# Mutating a nanobody against YceD

A glutamine between a leucine and a proline sat at the heart of this site on YceD, the large ribosomal RNA subunit accumulation protein of Allopseudospirillum japonicum. Nobody measured binding here: every structure and outcome came from a prediction model.

Target sequence: MFTEQLPLRVDPYKMAKAASEFQTSLSLADLTRVAELLTHTQGVLTLQLSFAIDPQGIRTISGHIQGEVEVLCQRCLQPMPWTLDSEFTWGIVHQDADAANLPRAYEPVVLEGEELELLPVLEDEVILSLPQAPYHKAGDCKLDLSQVHVEETASKAAPSKENPFSVLKKLKQKH

Starting nanobody: QVQLQESGGGLVQAGGSLRLSCAASGNTGGIVWMGWYRQAPGKEREFVAAIIGDTILLYADSVKGRFTISRDNAKNTVYLQMNSLKPEDTAVYYCASEGGYYWGQGTQVTVSS

Computed backbone of the complex, before any changes:
């Protein structure tokens, strides 16, 4: 496994002028907001980024994130695999109002200074690529939650039956 | 990458208790789901109990109220306290993580009447 350090902060204007490109790995353990949605943090995602200036002068960041992660099935509360394969193009703007002027294919990224922090925006992209309510295909779940008692140990009476989605949120928001 | 080692099985009379332990080692970072399955002779492996994170506990109907699952994150160990044991609890008990992706070798529990 090779890795190339992702810059924490970049000047997207300088990078676009240089037509900079990156191909690197992102450790799941370093993606802390993403990790809150996963059942483990073993492994990496592959990241490709390309900075450019489009024909209309818009500074863009094109990227491709690939990898496999594991999420919690909301029906049976058992882990299931999920393949990430997200392509995106960001258009750099300086104000929210300027987002309306971007081509619809570009997602706006508001630059509030001279540098952009790449990791938070990359994490947002990964989170948007995750299913909001993942489920195994019908019949593939190994547990039928109607046949399983669910309890919570946090000082209160155990819930009688919980929505699997809310169970995952409770686990990931404990601190 | 993850190794699971069970211990605590044995022979016990009906009505008795046993405590199983499952120690996890290797690349254990961020593992959220750990649990227990059991397999009696001639039967399919069945779910017993699981702990998700530190706080959400799952129990099969057949063991609710008699078995308690718990976790010690400092030791990377999950425990199954089995009380009021019945002969039908006789099985090989397997520790599992990640919903059954990693398995231990199993520990025999025999409940005599």
């Amino acid at each position: 496994m090779f890795t190339e350090q992702l810059p924490l902060r970049v000047d997207p204007y300088k990078m676009a002028k240089a037509a900079s490109e990156f191909q690197t790995s992102l450790s799941l353990a370093d993606l802390t907001r993403v990790a809150e949605l996963l059942t483990h943090t073993q492994g990496v995602l592959t990241l490709q980024l390309s900075f450019a200036i489009d024909p209309q002068g818009i500074r863009t960041i094109s990227g491709h994130i690939q990898g496999e992660v594991e999420v919690l099935c909301q029906r049976c509360l058992q882990p299931m695999p999920w393949t990430l394969d997200s392509e995106f193009t960001w258009g750099i703007v300086h104000q929210d109002a300027d987002a309306a002027n971007l081509p619809r294919a570009y997602e706006p990224v508001v630059l509030e200074g001279e540098e952009l922090e790449l990791l938070p925006v990359l994490e947002d992209e990964v989170i948007l690529s995750l299913p909001q309510a993942p489920y195994h295909k019908a019949g593939d779940c190994k547990l039928d939650l109607s046949q399983v008692h669910v309890e919570e140990t946090a000082s209160k009476a155990a819930p009688s039956k919980e929505n699997p989605f809310s169970v995952l949120k409770k686990l990931k928001q404990k601190h | 990458q993850v190794q699971l080692q069970e211990s605590g099985g044995g022979l016990v009379q009906a009505g008795g208790s046993l405590r199983l332990s499952c120690a996890a080692s290797g690349n254990t970072g961020g593992i959220v789901w750990m649990g227990w399955y059991r397999q009696a002779p001639g039967k399919e492996r069945e779910f017993v109990a699981a702990i998700i994170g530190d706080t959400i506990l799952l129990y099969a109907d057949s063991v609710k109220g008699r078995f308690t699952i718990s976790r010690d994150n400092a030791k990377n160990t999950v425990y199954l306290q089995m009380n009021s044991l019945k002969p039908e609890d006789t099985a090989v008990y397997y520790c599992a993580s990640e919903g059954g992706y990693y398995w231990g070798q199993g520990t025999q529990v025999t409940v005599s009447s």

Numbering runs sequentially along each chain rather than following an antibody scheme. In the starting model, the binder's Trp33 and Tyr37 met that glutamine, target Gln78. CDR1 touched target Thr39 and Gln42, while CDR2 paired backbones with the target strand from His149 to Thr153. Each mutant was made from the running best and compared with it.

## Mutant 1

Under Leu58 to Ser and Glu98 to Gln, predicted affinity moved downward. Leu58 had packed against target Leu77, Val148 and Val150, while Glu98 lay on target His40, near the like charge of target Glu70. The mutant could not be placed reliably. Losing leucine's hydrophobic bulk may have outweighed any relief from removing the charge.

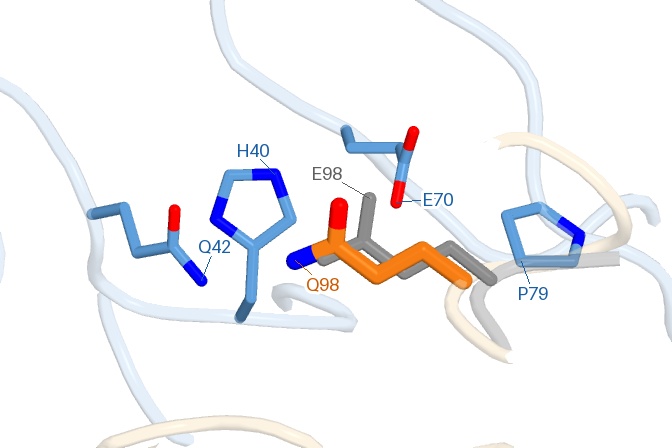
Glu98 to Gln overlaid on the earlier pose near His40 and Glu70, with the old side chain gray, the new orange and target residues blue. These views use one predicted model apiece and draw its polar contacts as dashes; a bond that most other predictions lack is treated as absent in the text.

## Mutant 2

Relative to the running best, Glu98 to Gly with Gly99 to Ala seemed to favor complex formation in the model. Gly98 gave up the packing on target His40 but carried no charge to repel target Glu70. Ala99 rested on target Pro79, which glycine had only grazed. Either change could have helped, and both were carried forward.

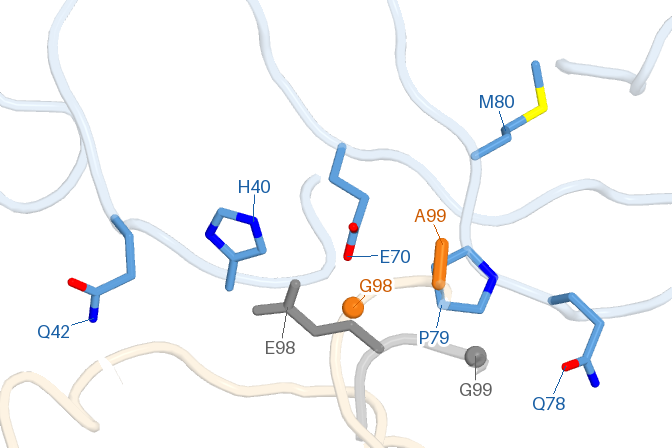
Glu98 to Gly and Gly99 to Ala beside target His40, Glu70 and Pro79.

## Mutant 3

Trp33 to Met with Ala99 to Asn was worth a look, because it severely impaired predicted binding. Trp33 had hydrogen-bonded to the backbone of target Leu77 and covered target Gln78 and Pro79, the latter shared with Ala99. No dependable pose emerged. A flexible methionine may have been a poor substitute for a flat ring against proline.

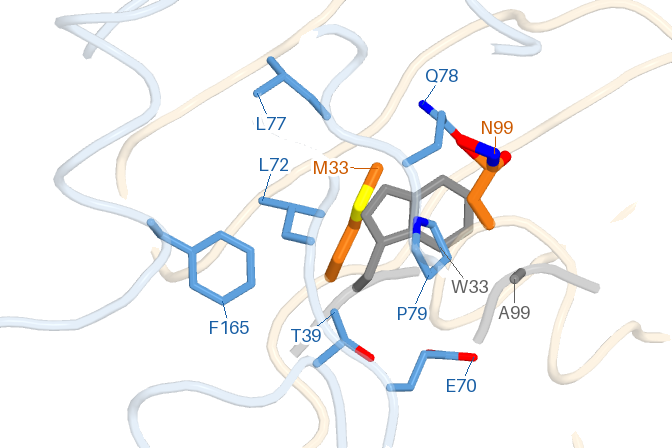
Trp33 to Met and Ala99 to Asn around target Leu77, Gln78 and Pro79.

## Mutant 4

Gly29 to Asn with Ile56 to His greatly weakened modelled binding. Gly29 had made a backbone hydrogen bond to target Thr41, and Ile56 had leaned on target Glu152 and Phe165. Without a trustworthy pose, I could only guess that the loop needed glycine's flexibility or that histidine was too polar.

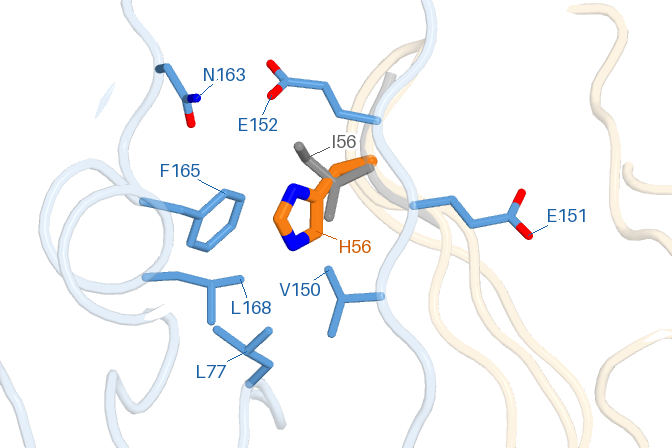
Ile56 to His overlaid on the earlier pose near target Glu152 and Phe165.

## Mutant 5

For Val32 to Ser, Thr55 to Tyr and Ala99 to Trp, the model expected binding to fall. Val32 and Thr55 had paired backbones with, and packed against, target Thr39 and Thr153 respectively, and Ala99 had touched target Pro79. The mutant's placement was uncertain, though crowding by the new aromatic rings was one possibility.

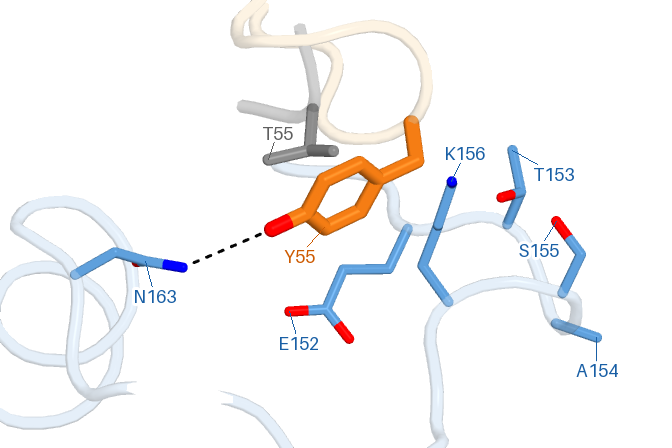
Thr55 to Tyr beside target Thr153 and Ser155.

## Mutant 6

Here Gly30 to Ser, Thr55 to Ser and Ala99 to Leu kept predicted binding roughly steady. Ser30 gained backbone hydrogen bonds with target Thr41, and Leu99 reached beyond target Pro79 to Glu70 and Met80. Ser55 still paired with target Thr153 but no longer packed there. Binder Asn27 and Ile52 also lost contacts, so gains and losses may have cancelled. The running best stayed.

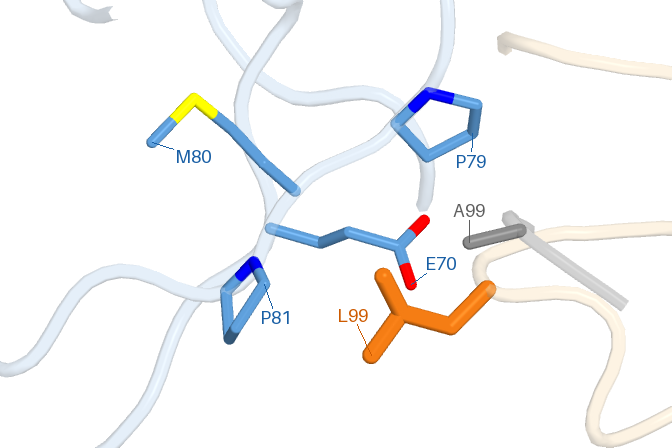
Ala99 to Leu beside target Glu70, Pro79 and Met80.

## Mutant 7

Under Val32 to Thr and Leu58 to Phe, predicted affinity dropped steeply, and the model settled on no clear pose. Threonine resembles the valine that had packed on target Thr39, so my suspicion fell on phenylalanine, perhaps too large for leucine's place among target Leu77, Val148 and Val150.

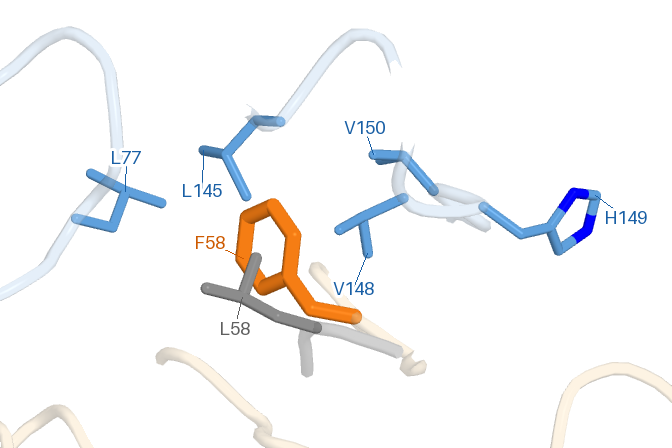
Leu58 to Phe beside target Leu77, Val148 and Val150.

## Mutant 8

Relative to the running best, Gly30 to Val with Val32 to Asn seemed to strongly favor the modelled complex. Where glycine had only brushed the target, Val30 packed on target Thr41 and hydrogen-bonded to it through the backbone. Asn32 retained the pairing with target Thr39, added hydrogen bonds to the backbone of target Ala35 and Leu38, and touched target Phe165.

An amide suits the end of a helix, where backbone groups often lack partners. Binder Trp33 also began pairing with target Thr39, although Leu58 slipped off target Val150. Both mutations were carried forward, sharing the credit.

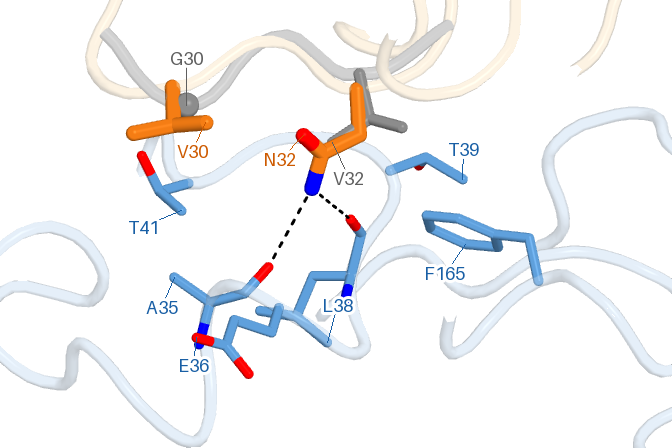
Gly30 to Val and Val32 to Asn beside target Ala35, Leu38, Thr39 and Thr41.

## Mutant 9

Asn32 to Trp, Trp33 to Thr and Gly100 to Lys deserved a look, since together they impaired predicted binding. The pose shifted, and positions 32 and 33 left target Thr39. Trp32 merely skimmed target Gln74 and Gln132, Thr33 met target Gln74 and Leu77, and the previously idle position 100 grazed target Leu72. Val30 lost its bonds to target Thr41, suggesting that CDR1 had come unanchored.

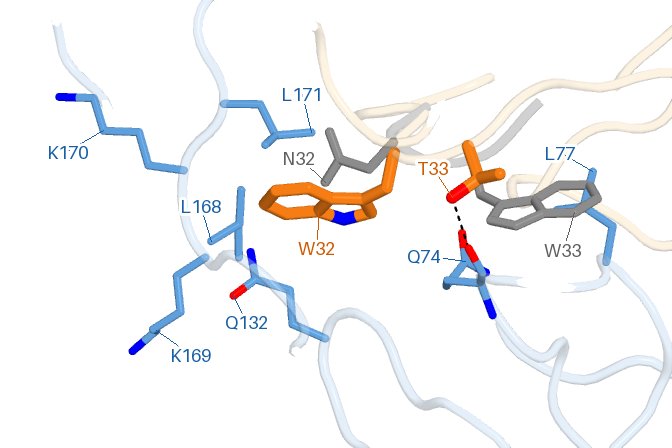
Asn32 to Trp and Trp33 to Thr near target Gln74, Leu77 and Gln132, with the old binder overlaid on the new pose.

## Mutant 10

Ile56 to Val with Leu58 to Arg weakened predicted binding. Ile56 had touched the target only lightly, whereas Leu58 had packed on target Leu77 and Val148. Neither replacement held a steady contact. The binder shifted, and its backbone pairing with target Glu151 and Thr153 broke, plausibly because charged arginine did not suit that greasy patch.

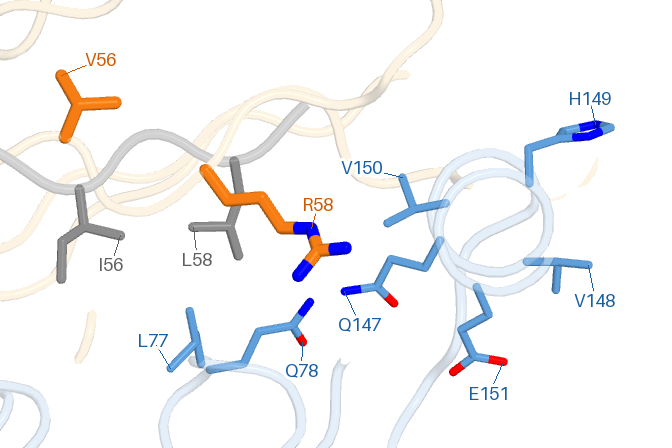
Leu58 to Arg and Ile56 to Val near target Leu77, Val148 and Val150.

## Mutant 11

For Thr55 to Phe, Ile56 to Thr and Gly100 to Lys, the model expected binding to fall sharply. Thr55 had packed on target Thr153 and Ser155 and hydrogen-bonded to target Asn163, while Ile56 and Gly100 had made little or no contact. No convincing pose remained. As in mutant 5, a ring at position 55 was a suspect, but never an isolated one.

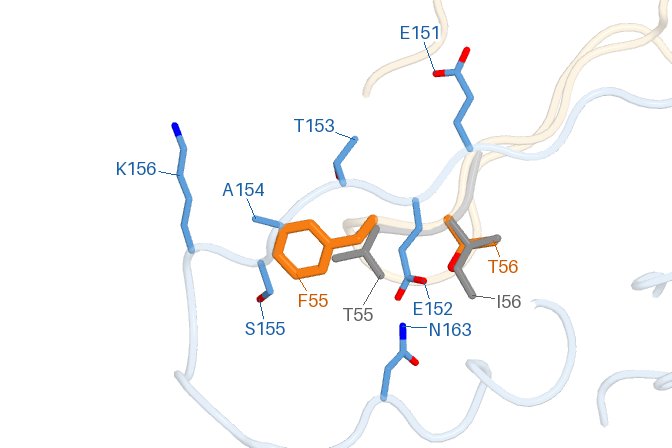
Thr55 to Phe and Ile56 to Thr overlaid on the earlier pose near target Thr153, Ser155 and Asn163.

## Mutant 12

Here Trp33 to Phe, Ile56 to Leu and Gly100 to Glu raised predicted binding. Phe33 gave up tryptophan's hydrogen bond to target Leu77, but kept its other contacts and added target Leu72, suggesting that the ring mattered more than the bond. Leu56 turned glancing contacts into packing on target Val150 and Leu168.

Glu100, like the glycine, had no steady partner. Elsewhere, binder Val2 engaged target Gln42, and Tyr102 packed on target His40 and Gln42. All three mutations were carried forward.

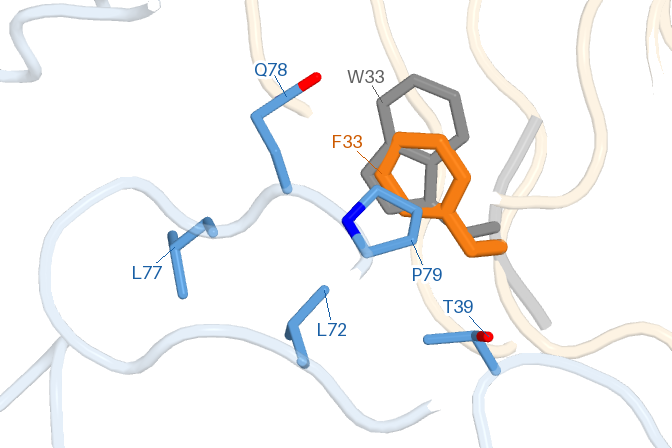
Trp33 to Phe among target Thr39, Leu72, Gln78 and Pro79.

## Mutant 13

Under Ile31 to Leu and Gly98 to Tyr, predicted affinity moved far downward. Position 31 only brushed target Thr39 and His40 either way. Tyr98 packed on target His40 and Gln42, far more than glycine had, but Tyr102 lost those same partners and Val2 lost its hydrogen bond. The new ring apparently displaced useful contacts.

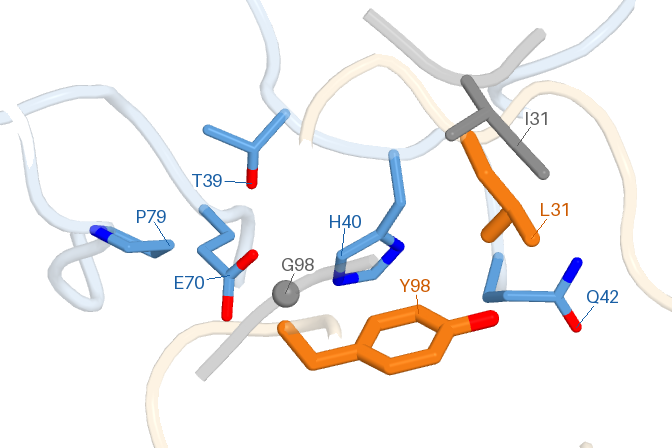
Gly98 to Tyr and Ile31 to Leu near target Thr39, His40 and Gln42.

## Mutant 14

Relative to the running best, Val30 to Gly with Phe33 to Trp seemed to strongly disfavor the modelled complex. Gly30 let go of target Thr41, although Gly29 picked up a bond there. Trp33 regained its bond to target Leu77 but lost the pairing with target Thr39, and Asn32 released target Ala35. Tryptophan had managed that pairing alongside Val30 in mutant 8, so I suspected the glycine of loosening the loop.

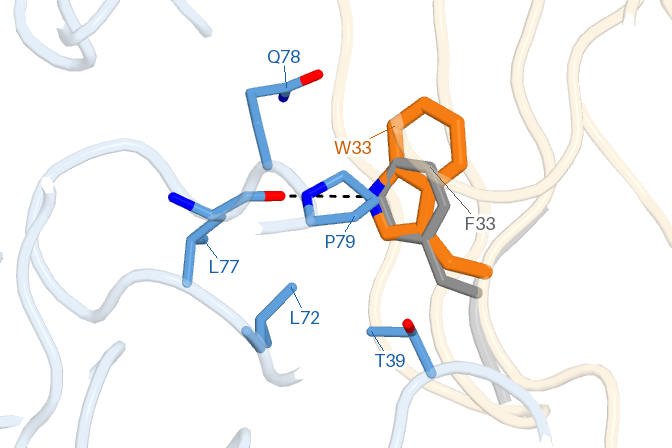
Phe33 to Trp beside target Thr39, Leu77 and Pro79.

## Mutant 15

Val30 to Ser with Leu56 to Ile merited a look, because it badly impaired predicted binding. Ser30 preserved the backbone bonds to target Thr41 without valine's packing. Ile56 only grazed target Val150 and no longer reached target Leu168, and binder Thr28 lost its bond to target Gln42. Side-chain fit therefore seemed to matter beyond backbone pairing.

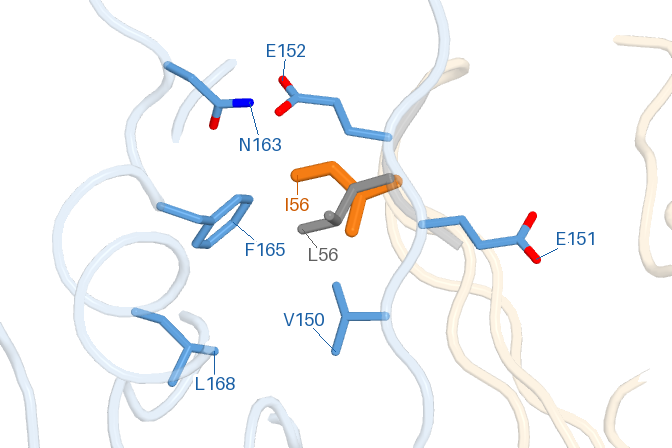
Leu56 to Ile near target Val150 and Leu168.

## Mutant 16

Val30 to Tyr with Tyr59 to Asn weakened predicted binding. Tyr30 maintained the contacts with target Thr41 and added packing on target Ala35, but Asn32 lost its hydrogen bond to that alanine. Asn59 still paired with the backbone of target His149, yet lacked the ring that had lain on target His149 and Glu151. Either loss could have been responsible.

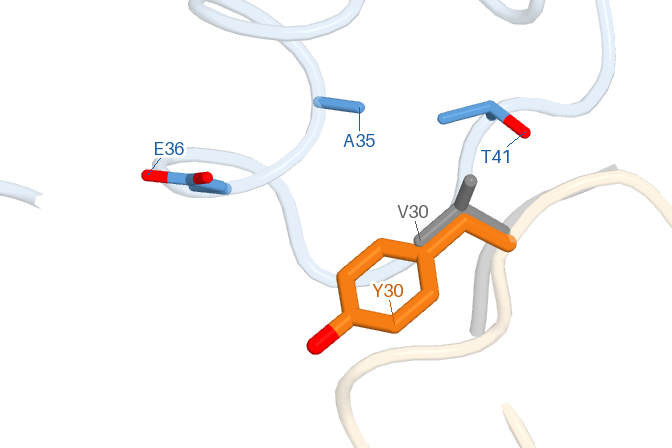
Val30 to Tyr beside target Ala35, Glu36 and Thr41.

## What the predictions favored

The overall best was mutant 12, with a confidently modelled interface and far better predicted binding than the start. It carried Gly30 to Val, Val32 to Asn, Trp33 to Phe, Ile56 to Leu, Glu98 to Gly, Gly99 to Ala and Gly100 to Glu.

Final nanobody: QVQLQESGGGLVQAGGSLRLSCAASGNTGVINFMGWYRQAPGKEREFVAAIIGDTLLLYADSVKGRFTISRDNAKNTVYLQMNSLKPEDTAVYYCASGAEYYWGQGTQVTVSS

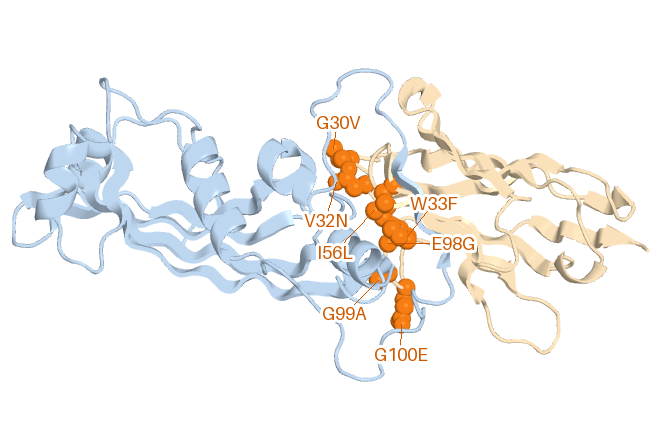
The whole final complex, with the target pale blue, the binder pale orange and side chains that differ from the start as orange spheres.

Mutations always came in groups, so each position's preference remained an inference. In CDR1, the predictions favored backbone pairing with target Thr39 and Thr41, supported by a compact hydrophobic Val30, the amide of Asn32, and an aromatic ring at 33 over target Gln78 and Pro79. Framework Tyr37 and Phe47 also met target Gln78.

In CDR2, they favored backbone pairing with target His149, Glu151 and Thr153, with a small residue at 55, leucines at 56 and 58 against the hydrophobic patch, and tyrosine at 59. In CDR3, they favored a tiny, uncharged residue at 98, leaving Tyr102 room on target His40 and Gln42. Alanine sufficed at 99, and Glu100 had no evident role.

The changes to avoid, by these predictions, were bulky rings at 32, 55 or 98, loss of the ring at 33, polar residues at 56, replacing Leu58, and an acid facing target Glu70.